User: A histidine on a loop, next to a proline and near a short stretch of helix, marks this site on a Streptomyces signal protein. What does a minibinder need there?

The target: MAGCGGGGGEREAGASARLPTAELQGRWWSWAAAEPPDANPVVDGDGRDCWRNQPSDVWFLAGTFGGHAERVCTVPGGRPIAFPVVNTFGSPIYCANFISSAAGRAYLDGEEIEPEVLHPEKITVRGRAGNPVVDPGVSSSTGCGLWVQLPPLSPGAHTLEIQGQARDLEVSVTYSLTVKAQRGDETV

The starting binder: LGPLLLEIKLKNLVKEILLKYIKIFIEEKPPDQDLVIKIVKKKNKNGEDIYDITGTFYPKDDND

Co-folded model of the target and the binder:
């Protein structure tokens, strides 16, 4: 059994684990635009699709396209986590209007997390066939919202609560996360 | 329709963010509307300084 003695590839919490804001938003929307509704982690009511199309350097979690979801998701150890509390894309003025009304909070294991306000910023989104977000292909837009980037969580059970609103969008999610031990292998 | 008011509250008056919103208001102003931009230093409910940026688009009367 291969060990993980002093594993050099692990990232500490901090700047190198965090995505630049335009990249964060564009990659997240591309993740949301990667599946049709019946396999889409943002549409998903119970978390069965949370694993789909995850990149290797971050684990995305989802709000909703409106309403409440109670989701279960197994997350690899050592992976930073990123998600919106409430977010949108569109024209610059649409985003300004969205930010003007945006409010929200997240709780990780009962502790409040203050989201970062991402002001209107140009983003790139790739959509795949049948997705509920954008026409297929690559397009530019303006993204904005309230966002959270977390360092890797400790192995075991975690509860993440997301509550946000902006304009007429209301997002409410409870995630029951199981975080796997990173390199469950032990050094000999 | 009445005036469209957008209000952005900033904890810090960061030049780049302020200019971003001013640019948005100017560039997105409909040609048949007027724009008024105000920047006011206020206190939030906790007594902390905030900078309240408002852009107001005034539709022109359609009967003229």
């Amino acid at each position: 059994m291969a060990g993980c003695g002093g594993g050099g590839g692990e990232r500490e919490a901090g700047a190198s684990a965090r995505l630049p804001t335009a990249e964060l938003q564009g990659r997240w929307w591309s993740w949301a635009a990667a599946e049709p509704p019946d396999a889409n982690p943002v549409v998903d009511g119970d978390g069965r699709d949370c694993w789909r199309n995850q990149p290797s350097d971050v684990w995305f979690l989802a709000g909703t396209f409106g309403g409440h979801a109670e989701r279960v998701c197994t997350v690899p150890g050592g992976r930073p986590i990123a998600f919106p509390v409430v977010n949108t894309f569109g024209s610059p003025i649409y985003c300004a209007n969205f930010i003007s009304s945006a409010a929200g909070r997240a709780y990780l294991d009962g502790e409040e997390i203050e989201p970062e306000v991402l002001h209107p910023e140009k983003i790139t989104v790739r959509g795949r066939a049948g997705n509920p977000v954008v026409d297929p292909g690559v397009s530019s837009s303006t993204g904005c919202g309230l966002w959270v980037q977390l360092p890797p969580l400790s192995p075991g059970a975690h509860t993440l609560e997301i509550q946000g609103q902006a304009r007429d969008l209301e997002v409410s999610v409870t995630y029951s996360l199981t975080v796997k031990a990173q390199r469950g292998d032990e050094t000999v | 329709l009445g005036p469209l008011l957008l209000e952005i509250k900033l904890k810090n008056l960061v030049k780049e963010i302020l200019l971003k919103y001013i640019k948005i208001f100017i560039e997105e102003k409909p040609p048949d509307q007027d724009l008024v931009i105000k920047i006011v230093k206020k206190k939030n409910k906790n007594g902390e300084d905030i900078y309240d940026i408002t852009g107001t688009f005034y539709p022109k009367d359609d009967n003229d």

Reply: The binder's first strand meets the target helix around Ile93, Ala96 and Asn97, while its own helix reaches across to target His119 and Pro120. All structures and binding effects here are computed estimates, and only experiments could confirm them.

User: Binder Leu6, on the first strand, rests against target Ile93, Ala96 and Asn97. Is L6I predicted to improve on the start?

Reply: Yes, greatly, and it becomes the incumbent. Ile6 has no lasting target contact, but binder Ile8 picks up Ile93 and Asn97, and Leu10 reaches Ile99. Ile8 leaves Ser100, Lys20 stops packing against Pro120, and the salt bridge from Lys11 to target Glu114 goes. Beta-branched isoleucine suits strands and may help this one seat differently.

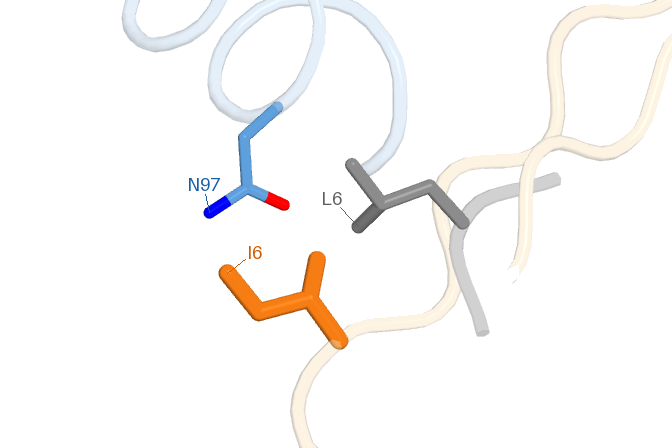
L6I near target Asn97, with the old binder laid onto the new pose, the old side chain gray, the new one orange and target residues blue. These views use one predicted model apiece and draw its polar contacts as dashes; the text counts only contacts that most of the models share.

User: Lys20, on the binder helix, hydrogen-bonds to the backbone of target Pro120. Is K20F an upgrade?

Reply: No, it's a large predicted downgrade, with no reliable binding mode. Phenylalanine's side chain cannot donate that hydrogen bond, which probably helps anchor the helix.

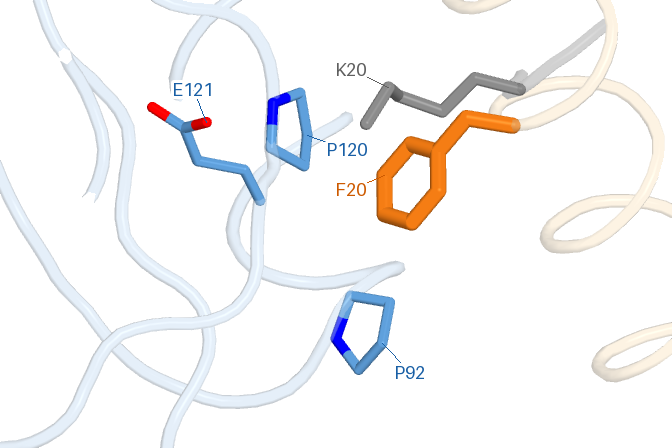
K20F beside target Pro92, Pro120 and Glu121.

User: Binder Glu28 lies against target Pro92 and Ile93. Does E28N weaken or strengthen the grip?

Reply: It weakens the predicted grip. Asn28 keeps only Ile93, and binder Ile6 displaces Ile8 on the target helix. The shorter side chain may lack the reach to cover Pro92.

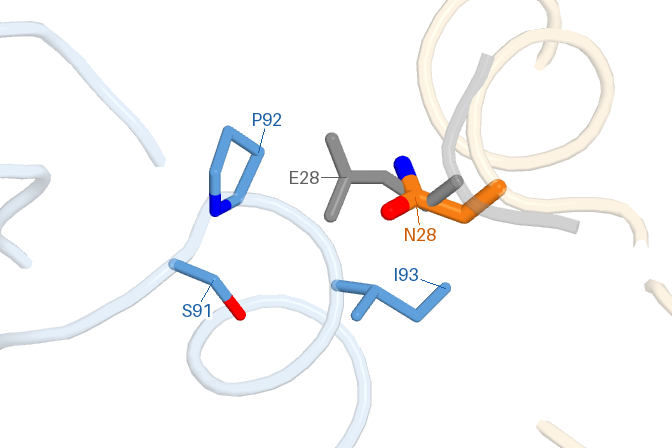
E28N with target Ser91, Pro92 and Ile93.

User: Binder Ile6 has no consistent target contact. Would I6S improve on the incumbent?

Reply: No, it's a long step backward in the predictions, and the binder finds no convincing placement. Small, polar serine probably removes hydrophobic support for the strand.

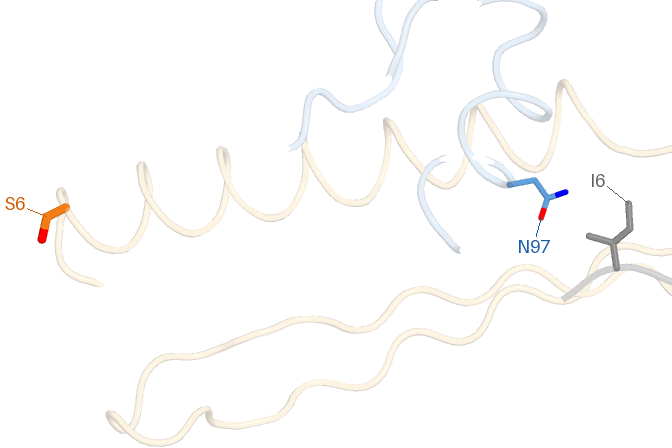
I6S near target Asn97, with the mutant laid onto the earlier pose.

User: Binder Glu7 only grazes target Asn97. Is E7K an upgrade?

Reply: No, predicted binding drops sharply, and the docking becomes uncertain. So light a contact doesn't explain that, though the charge reversal may matter.

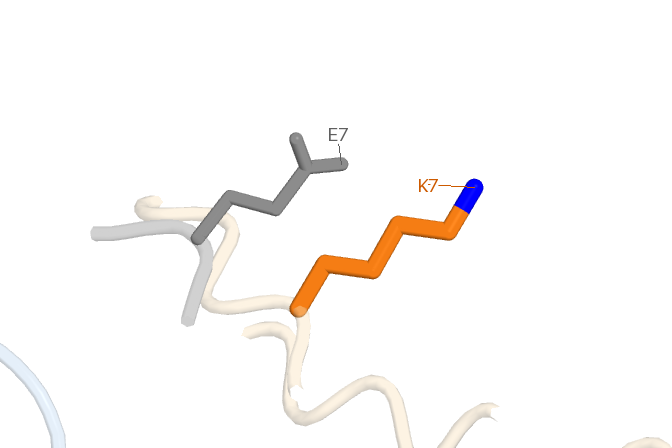
E7K laid onto the earlier pose, with no target residue close enough to draw.

User: Binder Phe25 presses on target Ile93. What does F25M do to the grip?

Reply: It loosens the modelled grip considerably. Met25 makes no stable target contact, binder Ile8 loses Ile93 and Asn97, and Leu10 loses Ile99, although Ile6 gains Ile93 and Lys20 leans on His119 and Pro120. A rigid ring seems to hold this patch together better than a flexible chain.

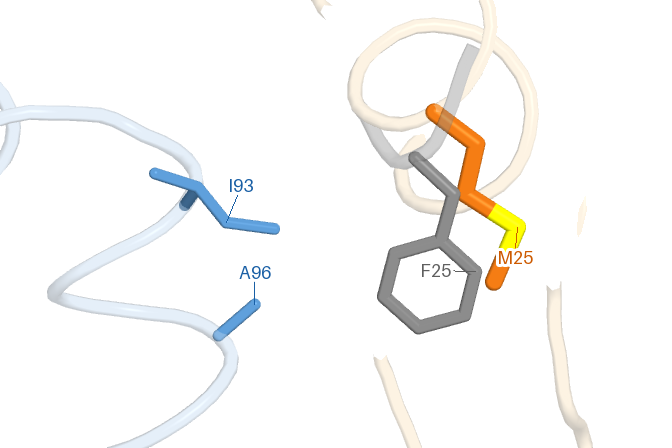
F25M beside target Ile93 and Ala96.

User: Back at binder Glu7, which brushes target Asn97, is E7Q an improvement?

Reply: No, it's a major predicted setback. The binder shifts, the Gln7 backbone hydrogen-bonds to target Ser100, and Ile6 takes over Ile8's helix contacts. Both replacements remove the negative charge, suggesting that it helps maintain the pose.

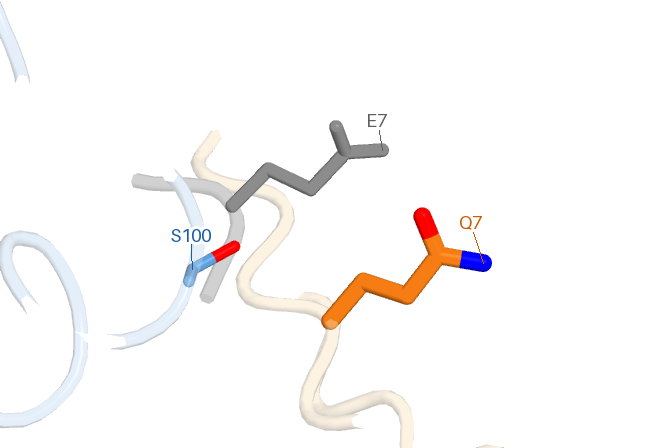
E7Q near target Ser100, with the old binder laid onto the new pose.

User: Phe57, on the binder's third strand, also touches target Ile93. Is F57M an upgrade?

Reply: No, it's a steep computed downgrade. Met57 still touches Ile93, but Ile6 again replaces Ile8 against Ile93, Ala96 and Asn97. The ring's bulk may keep the first strand in position.

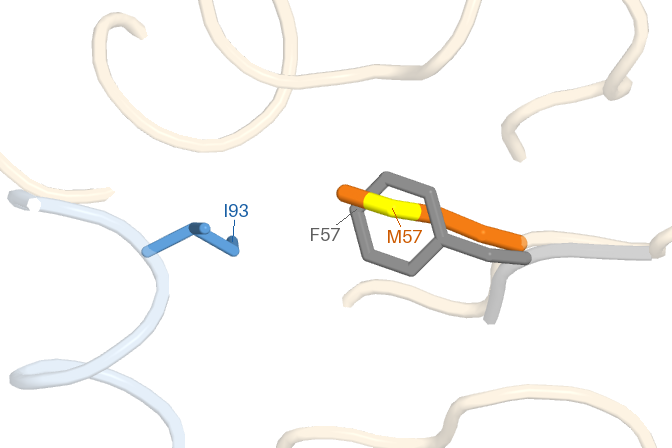
F57M next to target Ile93.

User: Binder Tyr21 contacts target Ala96, His119 and Pro120, and hydrogen-bonds to His119. Does Y21L tighten or loosen the hold?

Reply: The predicted hold is much looser, with no trustworthy pose. Leucine lacks both the ring and the hydroxyl, so it probably cannot bridge the target's helix and loop.

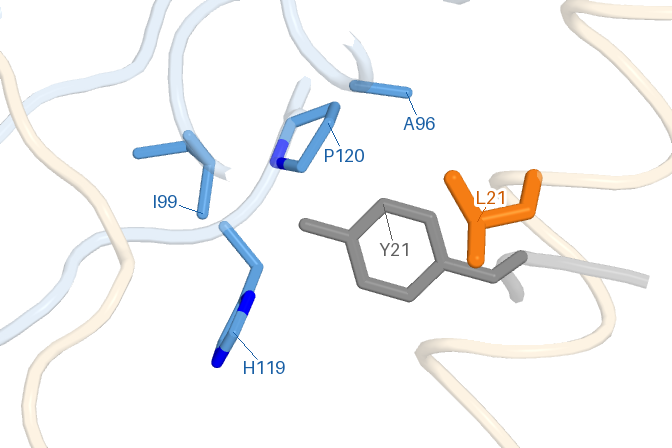
Y21L laid onto the earlier pose, among target Ala96, Ile99, His119 and Pro120.

User: Is Y21I, replacing the same tyrosine and its bond to His119, an improvement?

Reply: No, it falls far behind in the predictions, again without a well-defined complex. Isoleucine is also short and nonpolar, so hydrophobicity alone appears insufficient.

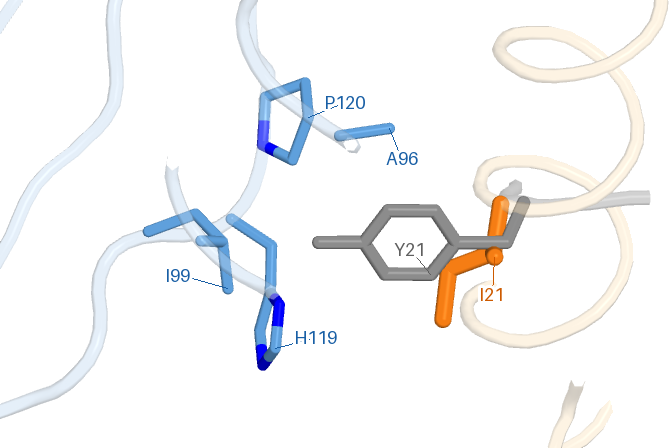
Y21I laid onto the earlier pose, among target Ala96, Ile99, His119 and Pro120.

User: Leu18, on the binder helix, makes no regular contact with the target. Is L18A an upgrade?

Reply: Yes, it's a predicted upgrade, and the new incumbent carries both L6I and L18A. Ala18 stays off the target too, so contacts don't explain the gain. Alanine favors helices, and its smaller size might let this one settle better.

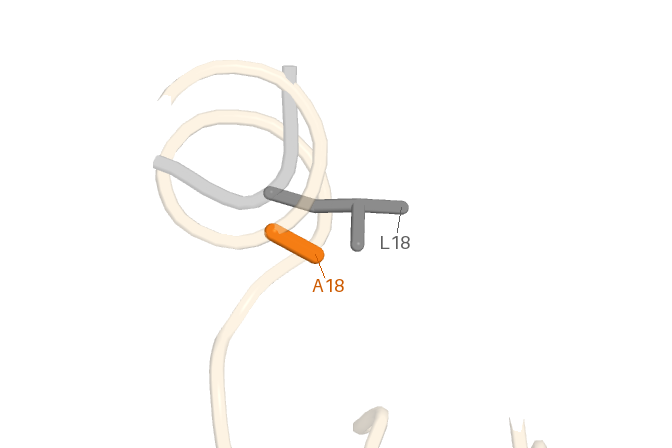
L18A, with no target residue near enough to draw.

User: Val14, in a binder loop, has no persistent target contact. Does V14T weaken or strengthen the grip?

Reply: Neither, the computed grip is essentially unchanged, so Val14 stays. Threonine has a similar shape and likewise stays off the target.

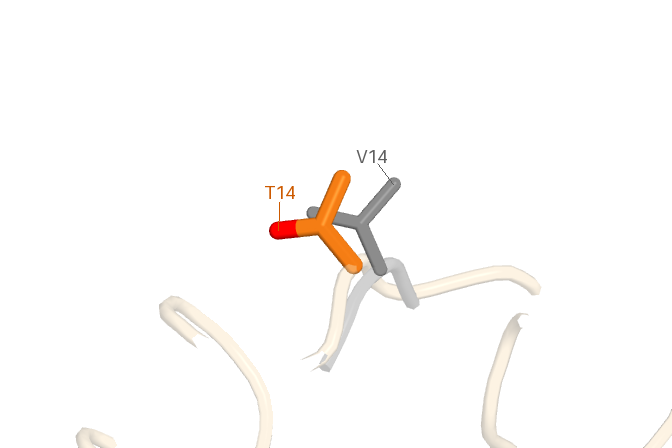
V14T, with no target residue within drawing range.

User: Binder Ile8 sits on target Ile93, Ala96 and Asn97. Does I8L improve on the incumbent?

Reply: No, it's a predicted step backward. Leu8 touches the same residues, so the difference may lie in the closeness of fit or in isoleucine's greater preference for strands.

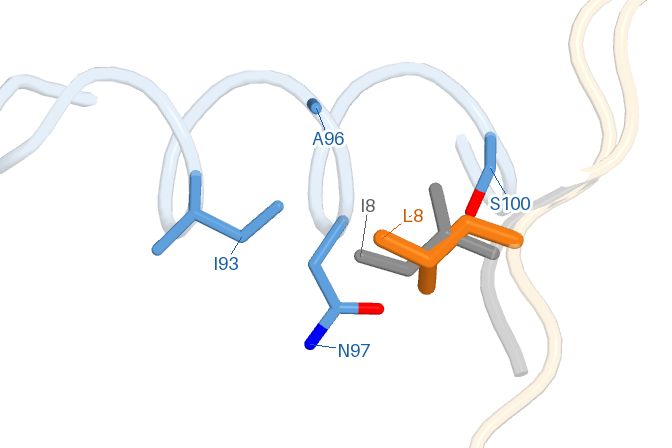
I8L with target Ile93, Ala96, Asn97 and Ser100.

User: Gly55, on the binder's third strand, has no sustained target contact. Is G55A an upgrade?

Reply: No, it's a sideways move in the predictions, and glycine stays. Ala55 doesn't engage the target either. Binder Phe25 gains Ala96 while Ile8 loses Ile93, changes that may offset each other.

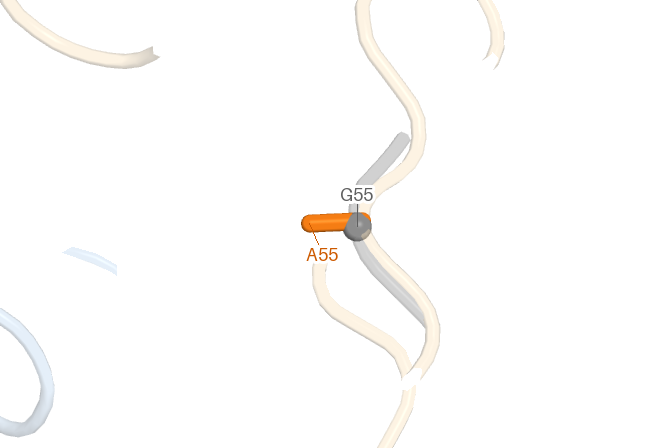
G55A, with no target residue close enough to show.

User: Binder Leu19, in the helix, also makes no lasting target contact. Does L19I change the grip?

Reply: The expected grip is about the same, so Leu19 remains. Ile19 is similar in size and also stays clear of the interface, which probably makes the swap harmless.

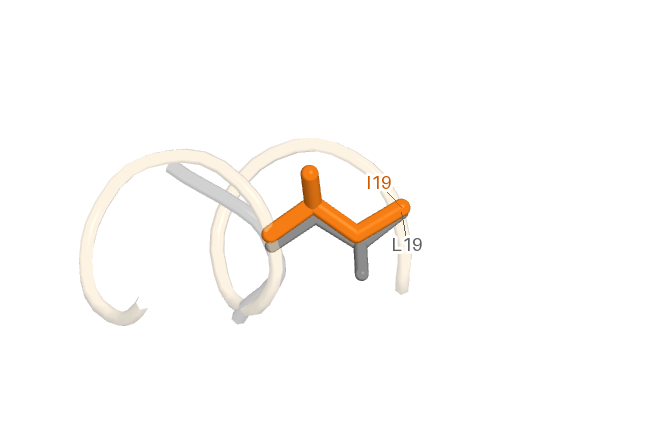
L19I, with no target residue near enough to show.

User: Binder Tyr21 still spans target Ala96, His119 and Pro120, with its hydrogen bond to His119. Is Y21W an improvement?

Reply: No, it's a big predicted step backward, with no dependable pose. Tryptophan is aromatic but bulkier, and has no hydroxyl. Together with leucine and isoleucine, this suggests that the site needs tyrosine's particular shape and hydrogen bonding.

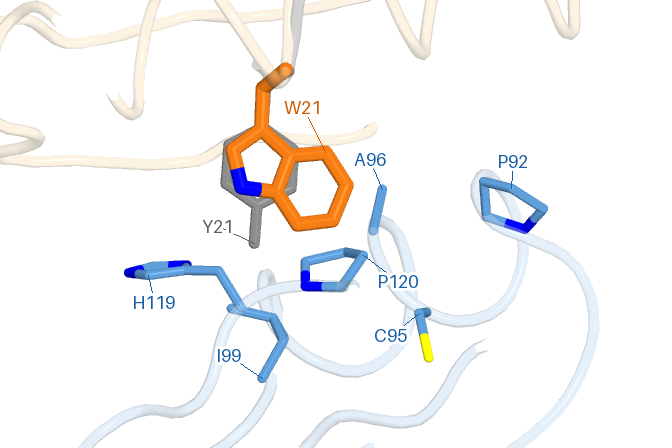
Y21W laid onto the earlier pose, among target Pro92, Cys95, Ala96, Ile99, His119 and Pro120.

User: Which design comes out best, and what does this target want?

Reply: The best carries L6I and L18A, and is predicted to bind far better than the start, with a confidently modelled interface: LGPLLIEIKLKNLVKEIALKYIKIFIEEKPPDQDLVIKIVKKKNKNGEDIYDITGTFYPKDDND

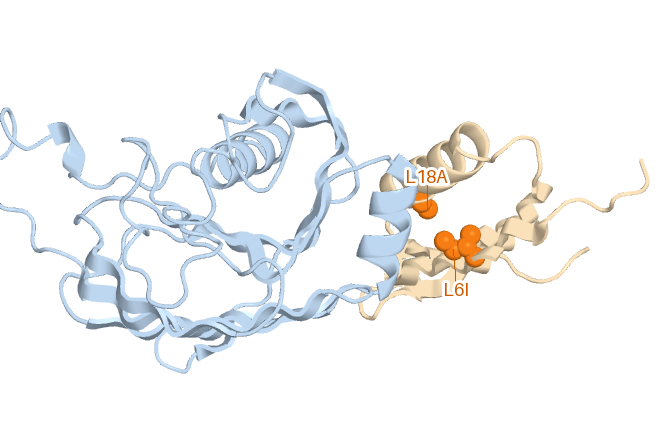
The final complex, with the target pale blue, the binder pale orange and side chains that differ from the start as orange spheres.

At the target's loop, the predictions favor binder Tyr21 hydrogen-bonded to His119 and Lys20 bonded to the Pro120 backbone. Binder Ile17 and Ile24 add hydrophobic packing, though neither is varied here.

On the target's helix, they favor surrounding Ile93 with the binder's aromatic Phe25 and Phe57, its beta-branched Ile8, and a Glu28 long enough to reach Pro92 too. Binder Leu10 extends the contact to Ile99 and Ser100. With little or no direct contact, isoleucine at binder position 6, glutamate at 7 and alanine at 18 are also preferred, while positions 14, 19 and 55 tolerate the conservative swaps tried.

The predictions argue against replacing Tyr21, removing Lys20's hydrogen bond, trading either phenylalanine for methionine, shortening Glu28, putting leucine at 8 or serine at 6, and removing the negative charge at 7.